# A nanobody on the N-terminal surface of RidA

The surface this nanobody covers lies mainly near the N-terminus of RidA, an enamine deaminase of the YjgF/YER057c/UK114 family from Actinomycetota. There, a short strand runs between proline-rich loops, presenting small side chains and backbone groups. All structures and binding outcomes below come from computation, and none has been measured.

Target sequence: MEPADLPPSPHTLVNPPELGPTPGFSHAVVPAPGRAVHLAGQIASGPGGTLVARDLPDQFGVALDNVVTALRACGGAPEHLVSLTIYTTDVPGYRSAAREIGRAYRARLGRHYPAMALLGVTDLFEPGALVELVGAAVIPDSGPGGTSA

Starting nanobody: DVQLVESGGGLVQAGGSLRVSCAASGRTLSNYAVGWFRQAPGKEREFVAAILFRIGITYYADSVKGRFTISRDSAKNTVYLQMNSLKPEDTAVYYCAAYSAGNASNYGKEEDYDYWGQGTQVTVSS

Folding the sequences together gives this model.
């Protein structure tokens, strides 16, 4: 999969040097004025509502596709994400697959790094789900004479 | 693309003040971080100050804190650096630079800045 070529986010990514380097996330995001979008948690479910992937990197990719699909249904785009929280039942597996997950991430979000956390949980509601993604976005306002079409 | 033009450099006595300006064209700075860097003869270029244009958050190198103030004027699409209590060691070419604030960039690292002005000379005499 090739990395997505997204425009820069309309939001401001804030990374204080006091908090150290940010490989693959931002410490804070200050949104542009716009409409807030709160996205439900997404797992690797297909159109019929059943899991369509087995291993963690493939589940991550499908779950992220579902996040983007939900956001696009609101008129948003991936660079509008302000936060993305990653819940997994398998933190060691996530670490071991970091390169594959990173490729799946970049294929959908390119170099857009919202405020992010990765947390281990005992279980996820759907049997067999290894990862669940919870996003939030702000779709920026279109102003008079702006660059949006 | 944004084009940056610095102005306001010159000769000033130690202890004096000078304001340099960075005017932008091509695009509004509203989605950019703007930084000032300086390079003294024979030295590496170093970070001075930065501002996240839309939200007004500012950052300063330790060597200039309390003496320099970065600010913006949205109507003029311009960033200013007010330099007070100038010392001979402040003598340098001052460069304005910008990067898109929607990139995961470090405001203190010159390699993260995509657009640069030509520089303006500031000379502080003893």
């Amino acid at each position: 999969m090739e990395p997505a070529d997204l425009p820069p986010s309309p939001h401001t990514l804030v990374n204080p040097p006091e908090l150290g380097p940010t490989p693959g996330f931002s410490h804070a995001v200050v949104p542009a004025p716009g409409r807030a979008v709160h996205l439900a948690g997404q797992i690797a479910s297909g159109p019929g509502g059943t899991l369509v992937a087995r291993d963690l990197p493939d589940q991550f990719g499908v779950a992220l596709d579902n996040v983007v699909t939900a956001l696009r249904a609101c008129g948003g785009a991936p660079e509008h994400l302000v936060s993305l929280t990653i819940y997994t039942t398998d933190v060691p597996g996530y670490r071991s697959a970091a390169r594959e997950i990173g490729r799946a991430y970049r294929a959908r979000l390119g170099r857009h790094y919202p405020a992010m956390a990765l947390l281990g949980v005992t279980d996820l509601f759907e049997p067999g789900a290894l990862v669940e993604l919870v996003g939030a976005a702000v779709i920026p306002d279109s102003g008079p004479g702006g660059t949006s079409a | 693309d944004v084009q940056l033009v610095e102005s306001g450099g010159g000769l000033v006595q130690a202890g004096g003040s000078l304001r340099v300006s960075c005017a932008a064209s091509g695009r509004t700075l509203s989605n950019y971080a703007v930084g000032w860097f300086r390079q003294a003869p024979g030295k590496e270029r170093e970070f001075v100050a930065a501002i996240l244009f839309r939200i007004g958050i500012t950052y300063y190198a330790d060597s200039v804190k309390g003496r320099f103030t970065i600010s913006r004027d949205s109507a003029k699409n311009t960033v200013y650096l007010q330099m007070n209590s100038l010392k001979p060691e402040d003598t340098a070419v001052y460069y304005c630079a910008a990067y898109s604030a929607g990139n995961a960039s470090n405001y203190g690292k010159e390699e993260d800045y995509d657009y640069w002005g030509q520089g303006t000379q500031v000379t502080v005499s003893s």

Residues are numbered sequentially along each chain, not by an antibody scheme. At the start, the binder's CDR2 gathers around target T12: L52 and I55 rest on it, and R54 hydrogen-bonds to it. I55 also reaches target V30, and R54 reaches A32. In CDR3, A101 touches target T12 and pairs its backbone with L13, while S100, A104 and Y107 meet target P8, Y113 and P17, respectively.

Each variant changes the binder and is compared with the working design, the best one so far.

## 1. L52->F

The predicted verdict on L52->F is an improved binder. Leucine touches only target T12, whereas phenylalanine also covers V14, probably because its broad ring spans both side chains on the same face of the strand. CDR3 gains too: N106 hydrogen-bonds to the backbone of target N15 and meets P17, and Y107 reaches N15. F52 enters the working design.

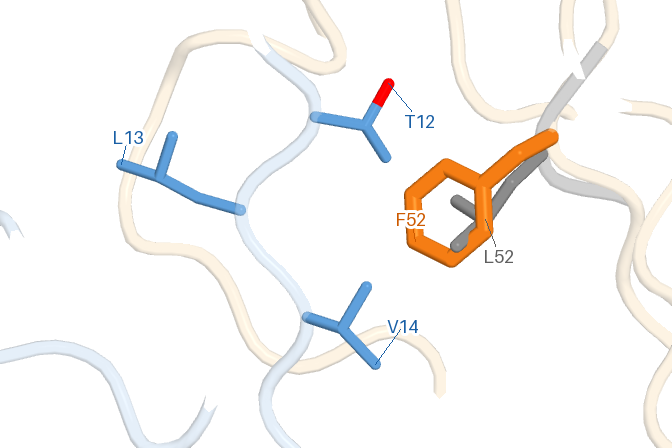
L52->F beside target T12, L13 and V14, with the old side chain gray, the new one orange and the target's residues blue. These views use one predicted model apiece and draw its polar contacts as dashes; only those that persist from model to model count as bonds in the text.

## 2. F52->S/S105->Y/Y107->F

Against the target, F52->S/S105->Y/Y107->F is predicted to perform far worse than the working design. No reliable placement emerges, so only the old contacts offer clues. Serine is probably too small to cover target T12 and V14, but the bulk added at binder position 105 or the hydroxyl removed at 107 could also matter.

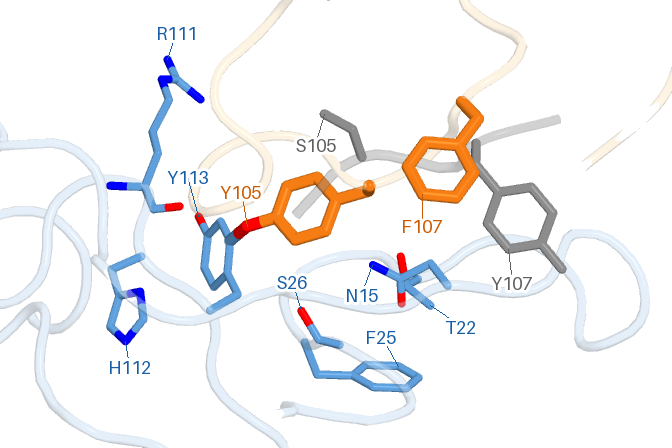
S105->Y/Y107->F with target N15, T22, F25, S26 and Y113.

## 3. R54->M/S105->Y/N106->I/Y107->W

With R54->M/S105->Y/N106->I/Y107->W, the modelled association is disfavored. M54 keeps contact with target A32 but loses arginine's hydrogen bonds to T12 and the P10 backbone. Binder positions 105 and 106 both lose their bonds to target N15, while W107 covers the same residues as tyrosine. A new backbone bond from G102 to target S9 apparently does not repay these polar losses.

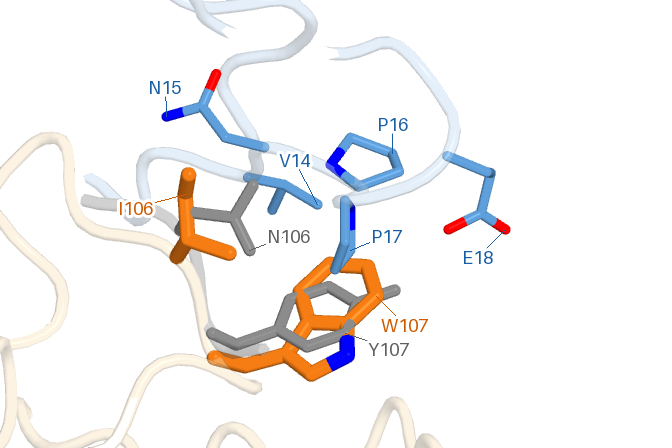
N106->I/Y107->W beside target V14 through E18.

## 4. R54->H/I55->L/G102->S/G108->L

All told, R54->H/I55->L/G102->S/G108->L is expected to bind far more weakly, and its position on the target is uncertain. The changes shorten a hydrogen-bonding arginine, reshape the contact with target T12 and V30, and replace glycines that graze the surface. Crowding or stiffening of CDR3 is plausible, but no single change can be blamed.

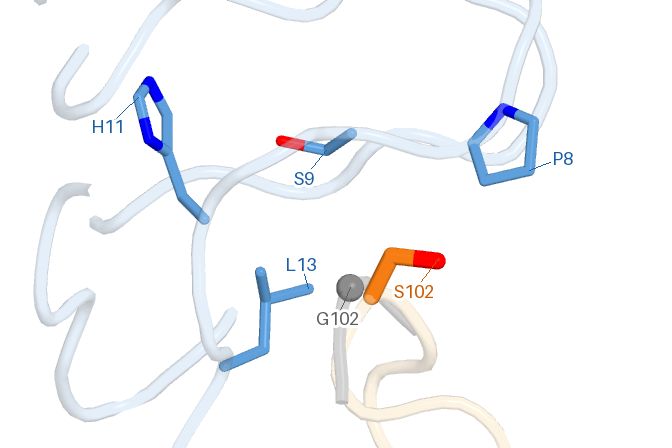
G102->S near target P8, S9, H11 and L13.

## 5. F52->K/N103->Q/A104->G/Y107->R

The computed effect of F52->K/N103->Q/A104->G/Y107->R is strongly unfavorable, with no dependable bound arrangement. Positive charges replace the rings that lay on target T12 and V14 and on N15 through P17, a likely mismatch for these uncharged patches. G104 also lacks the methyl that touched target Y113. N103 had little contact to lose.

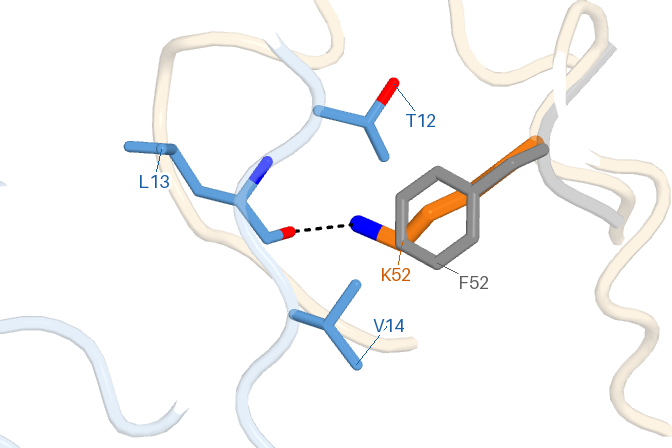
F52->K beside target T12, L13 and V14.

## 6. R54->F

According to the prediction, R54->F makes the binder worse at holding the target. The ring settles on target P33, giving up the A32 contact and the hydrogen bonds to P10 and T12, and binder A101 loses touch with T12. This single change suggests that a long polar side chain suits this spot better than an aromatic one.

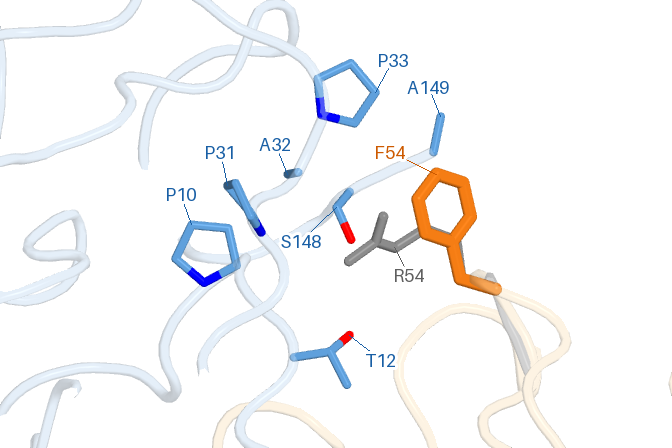
R54->F among target P10, T12, A32 and P33.

## 7. S100->Y/G102->S/S105->T/Y107->D

For S100->Y/G102->S/S105->T/Y107->D, the predicted verdict is a severely impaired binder that cannot be placed reliably. Aspartate puts a charge where tyrosine covered target P16 and P17, close to acidic E18, which may be costly. The other changes enlarge binder residues beside target P8, S9 and N15, and their effects cannot be separated.

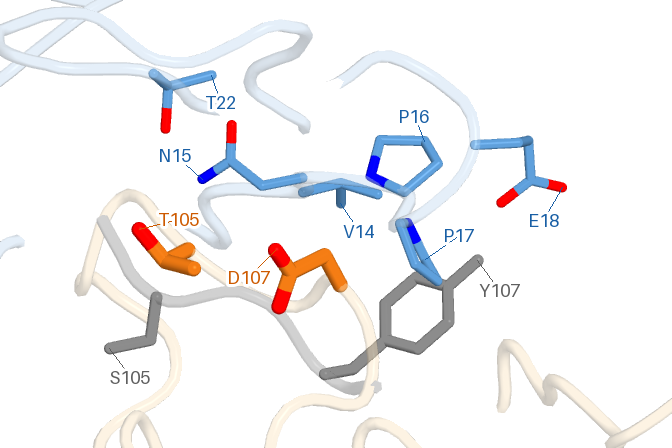
S105->T/Y107->D near target N15 through E18 and T22, with the variant laid onto the earlier design's pose.

## 8. S100->H/A104->H/N106->H/Y107->M

The S100->H/A104->H/N106->H/Y107->M form is predicted to outperform the working design. Alanine at 104 touched only target Y113. Histidine keeps that contact, lies against T22, and hydrogen-bonds to T22 and to the backbone of T22 and F25. H106 trades asparagine's bond to target N15 for one to T22. H100 stays on target P8, and M107 on P16 and P17.

Elsewhere, binder Y59 reaches target P16 and G102 bonds to the S9 backbone, though R54 releases P10. The gain may come from histidine's ability to pack and hydrogen-bond at once, but no change is isolated. All are carried forward.

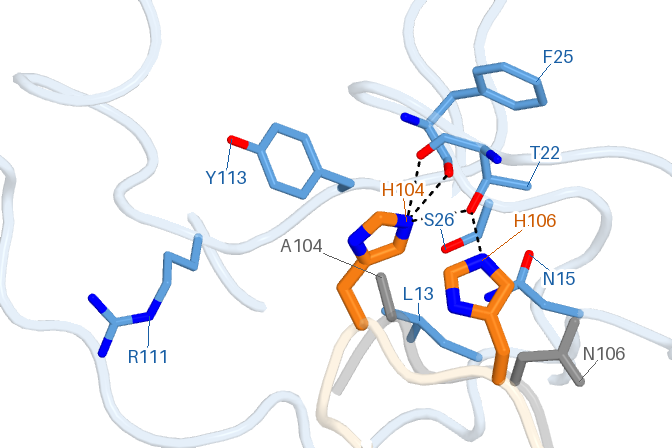
A104->H/N106->H with target N15, T22, F25, S26 and Y113.

## 9. I55->L/N103->V/S105->K

With I55->L/N103->V/S105->K, the modelled association is favored over the working design. L55 covers target T12 and V30 as isoleucine did, and K105 preserves the backbone bond to N15. V103 rests on target P8, which asparagine only grazed, a natural pairing of nonpolar groups.

Binder F47, in the framework, now meets target P17, and H104 reaches S26. H106 exchanges its bond to target T22 for one to the L19 backbone, while R54 loses its bond to T12. These changes join the working design together.

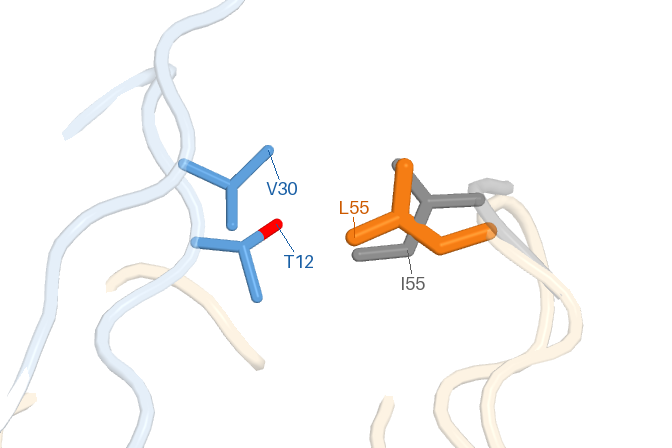
I55->L beside target T12 and V30.

## 10. F52->I/Y59->N/V103->E/H106->P

Overall, F52->I/Y59->N/V103->E/H106->P is expected to bind far more weakly. I52 misses target V14 and N59 misses P16, although E103 still touches P8. Proline cannot donate histidine's hydrogen bonds to the backbone of target P16 and L19, and makes no lasting contact. Binder K105 and M107 also lose their backbone bonds to N15, and F47 leaves P17, suggesting that proline distorts this stretch of CDR3.

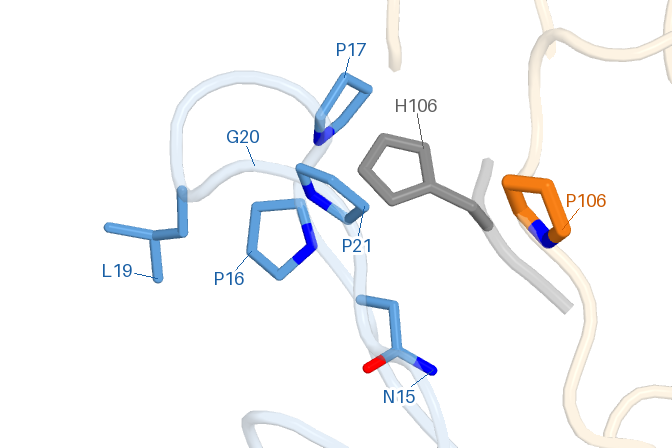
H106->P beside target N15, P16, P17 and L19 through P21.

## 11. L55->I

The computed effect of L55->I is unfavorable. Both isomers touch target T12 and V30, so the differences appear elsewhere. Binder R54 regains target T12 and A32, and H106 switches its bond from L19 back to T22, but F47 loses P17 and M107 loses its backbone bond to N15. Isoleucine branches closer to the backbone and may seat the binder differently. This reversal isolates leucine as the preferred residue.

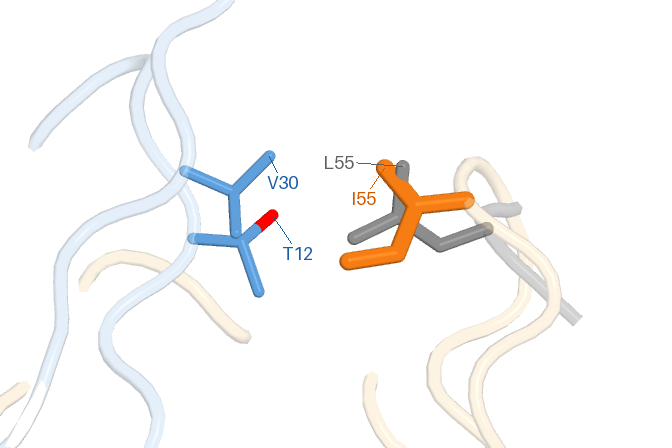
L55->I beside target T12 and V30.

## 12. F52->L/H104->A/H106->N

The prediction has F52->L/H104->A/H106->N holding the target less well. Each change restores a starting residue. L52 gives up target V14, A104 keeps only Y113, and N106 merely brushes the loop from N15 to G20. R54 recovers its bond to target T12 and M107 adds contact with N15 and P16, but these apparently cannot replace the rings.

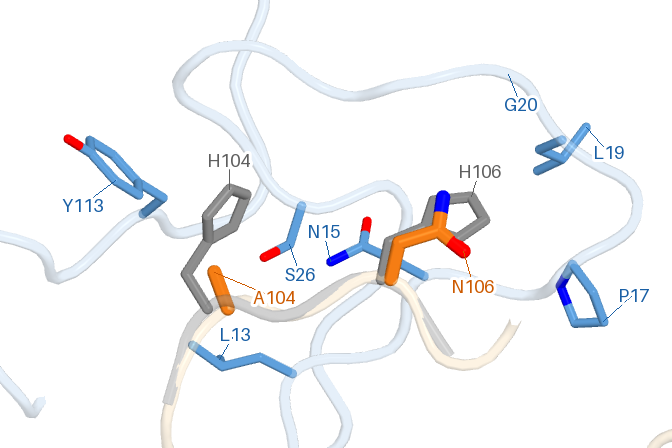
H104->A/H106->N with target N15, P17, L19, S26 and Y113.

## 13. A101->G/K105->Y/H106->N

The predicted verdict on A101->G/K105->Y/H106->N is a greatly impaired binder, with no trustworthy placement. Glycine may loosen the backbone that pairs with target L13, tyrosine adds bulk beside N15, and asparagine removes the ring that bonded to P16 and L19. Every variant with tyrosine at 105 has fared worse, though always alongside other changes.

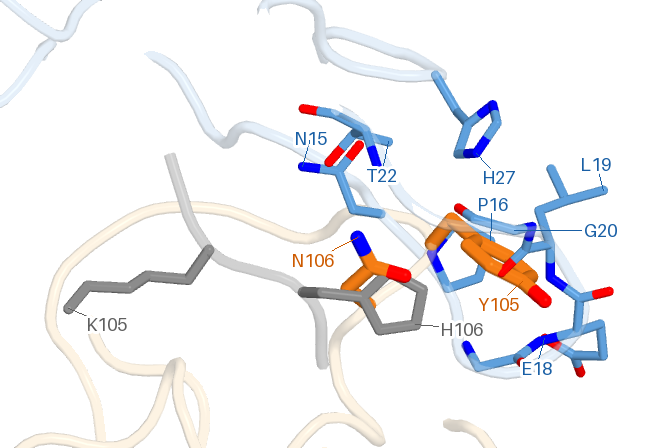
K105->Y/H106->N near target N15 through G20, with the variant laid onto the earlier design's pose.

## 14. Y59->M/A101->M/K105->S

Against the target, Y59->M/A101->M/K105->S is predicted to perform far worse. The changed residues keep their contacts with target P16, P17, L13 and N15, and M101 adds T12. Binder H106 shifts from target L19 toward P21 and T22, F47 leaves P17, and M107 loses its bond to N15. This resembles the shift in variant 11, but the contacts do not explain so large a drop.

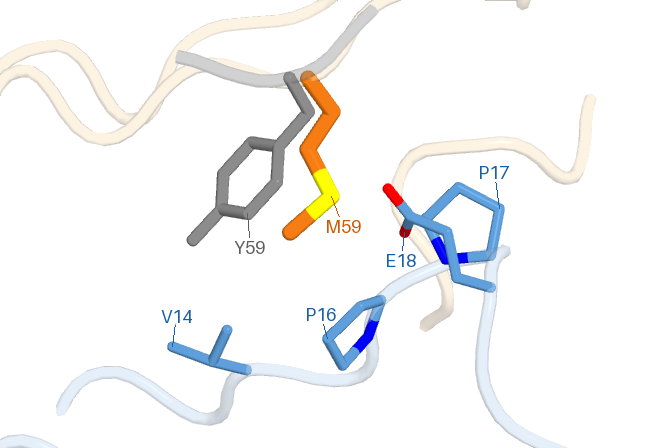
Y59->M beside target V14, P16, P17 and E18.

## 15. L55->Y/Y59->M/K105->R/M107->A

For L55->Y/Y59->M/K105->R/M107->A, the modelled association is disfavored. Y55 keeps target V30 but loses T12, and A107 no longer reaches P17. M59 still covers both prolines, and the backbone bonds from R105 and A107 to target N15 survive. The cost therefore seems to lie in side-chain fit.

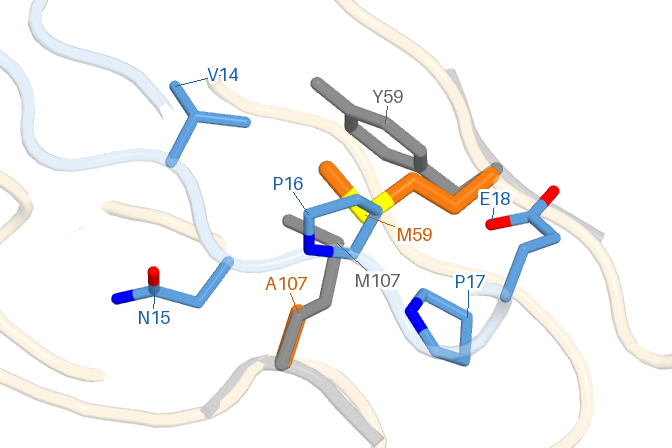
Y59->M/M107->A beside target V14 through E18.

## 16. F52->I/G56->D/H100->N/H104->P

On balance, F52->I/G56->D/H100->N/H104->P is expected to bind more weakly. I52 again misses target V14. P104 touches target L13 and Y113 but loses histidine's bonds to T22 and F25, and H106 slips off N15. These losses are the likelier causes, since N100 retains target P8 and position 56 has no lasting contact before or after. R54 again regains its bond to target T12.

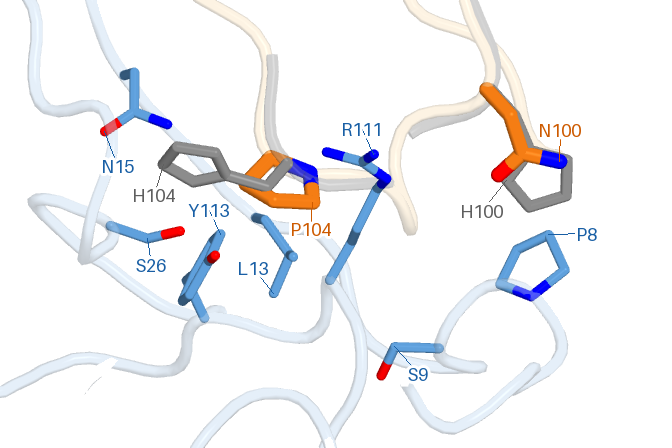
H100->N/H104->P with target P8, L13, S26 and Y113.

## 17. L55->I/H106->N/M107->Y

The computed effect of L55->I/H106->N/M107->Y is unfavorable. I55 keeps target T12 and V30, and N106 bonds to the backbone of N15 instead of P16 and L19. Y107 covers target P16 and P17 but loses the backbone bond to N15. Binder F47 and Y59 both leave the prolines, perhaps displaced by the larger ring, while R54 and A101 regain T12. Isoleucine, unfavorable alone, may account for some of the decline.

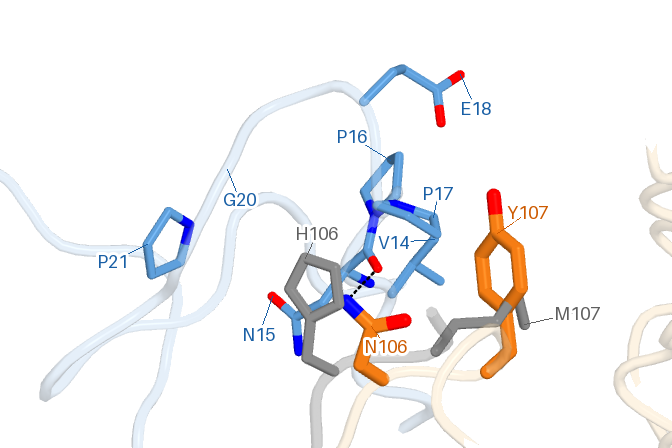
H106->N/M107->Y beside target V14 through E18, G20 and P21.

## 18. Y59->R/A101->I/G108->L

According to the prediction, Y59->R/A101->I/G108->L leaves the binder far worse at holding the target, and no convincing complex forms. Arginine replaces the ring on target P16 and P17, isoleucine adds a branch beside the backbone pairing with L13, and leucine fills the glycine position near P17. Crowding is a possible but unproven cause.

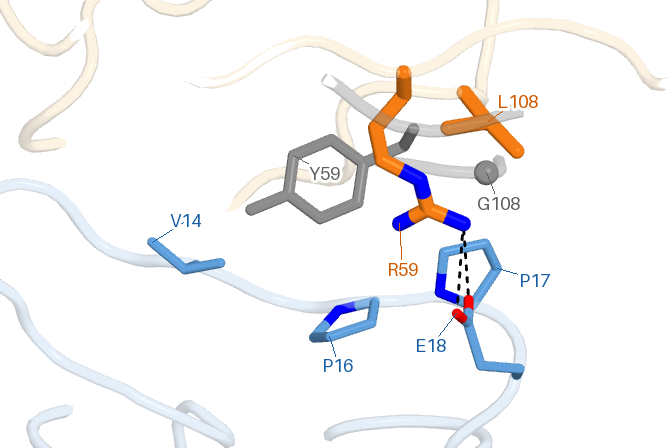
Y59->R/G108->L near target V14, P16, P17 and E18.

## What this target wants from a binder

The best design is variant 9, which carries L52->F/I55->L/S100->H/N103->V/A104->H/S105->K/N106->H/Y107->M. It is predicted to bind far better than the starting nanobody, with a confidently modelled interface.

Final sequence: DVQLVESGGGLVQAGGSLRVSCAASGRTLSNYAVGWFRQAPGKEREFVAAIFFRLGITYYADSVKGRFTISRDSAKNTVYLQMNSLKPEDTAVYYCAAYHAGVHKHMGKEEDYDYWGQGTQVTVSS

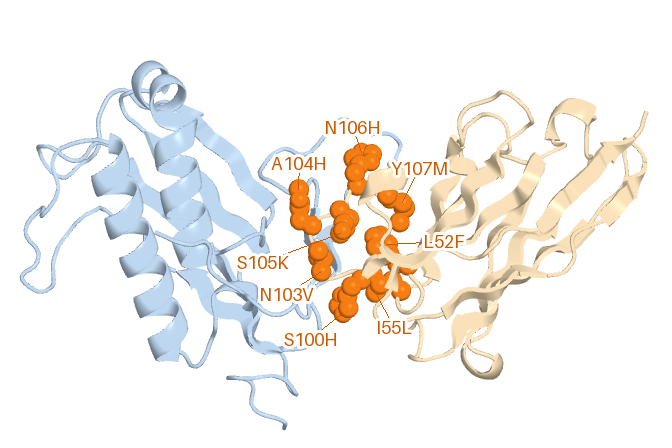
The final complex, with the target pale blue, the binder pale orange and the side chains that differ from the start as orange spheres.

The predictions favor nonpolar cover on the target's strands: binder F52 across T12 and V14, and L55 across T12 and V30. Single changes support both choices. They also support arginine over phenylalanine at 54, although its bond to target T12 is absent from the best design and seems dispensable.

The remaining preferences rest on grouped changes. Binder F47, Y59 and M107 supply rings and a flexible nonpolar chain around target P16 and P17, while H100 and V103 cover P8. Histidines suit the loop, with H104 bonding to target T22 and F25 while touching Y113, and H106 bonding to the backbone of P16 and L19. The CDR3 backbone follows the target chain, joining G102 to S9, A101 to L13, and K105 and M107 to N15.

The predictions favor keeping alanine at binder position 101 and glycine at 102 and 108. With the caution that grouped changes require, they argue against smaller or charged residues at 52, charges facing target P16 and P17, tyrosine at 105, and proline at 104 or 106.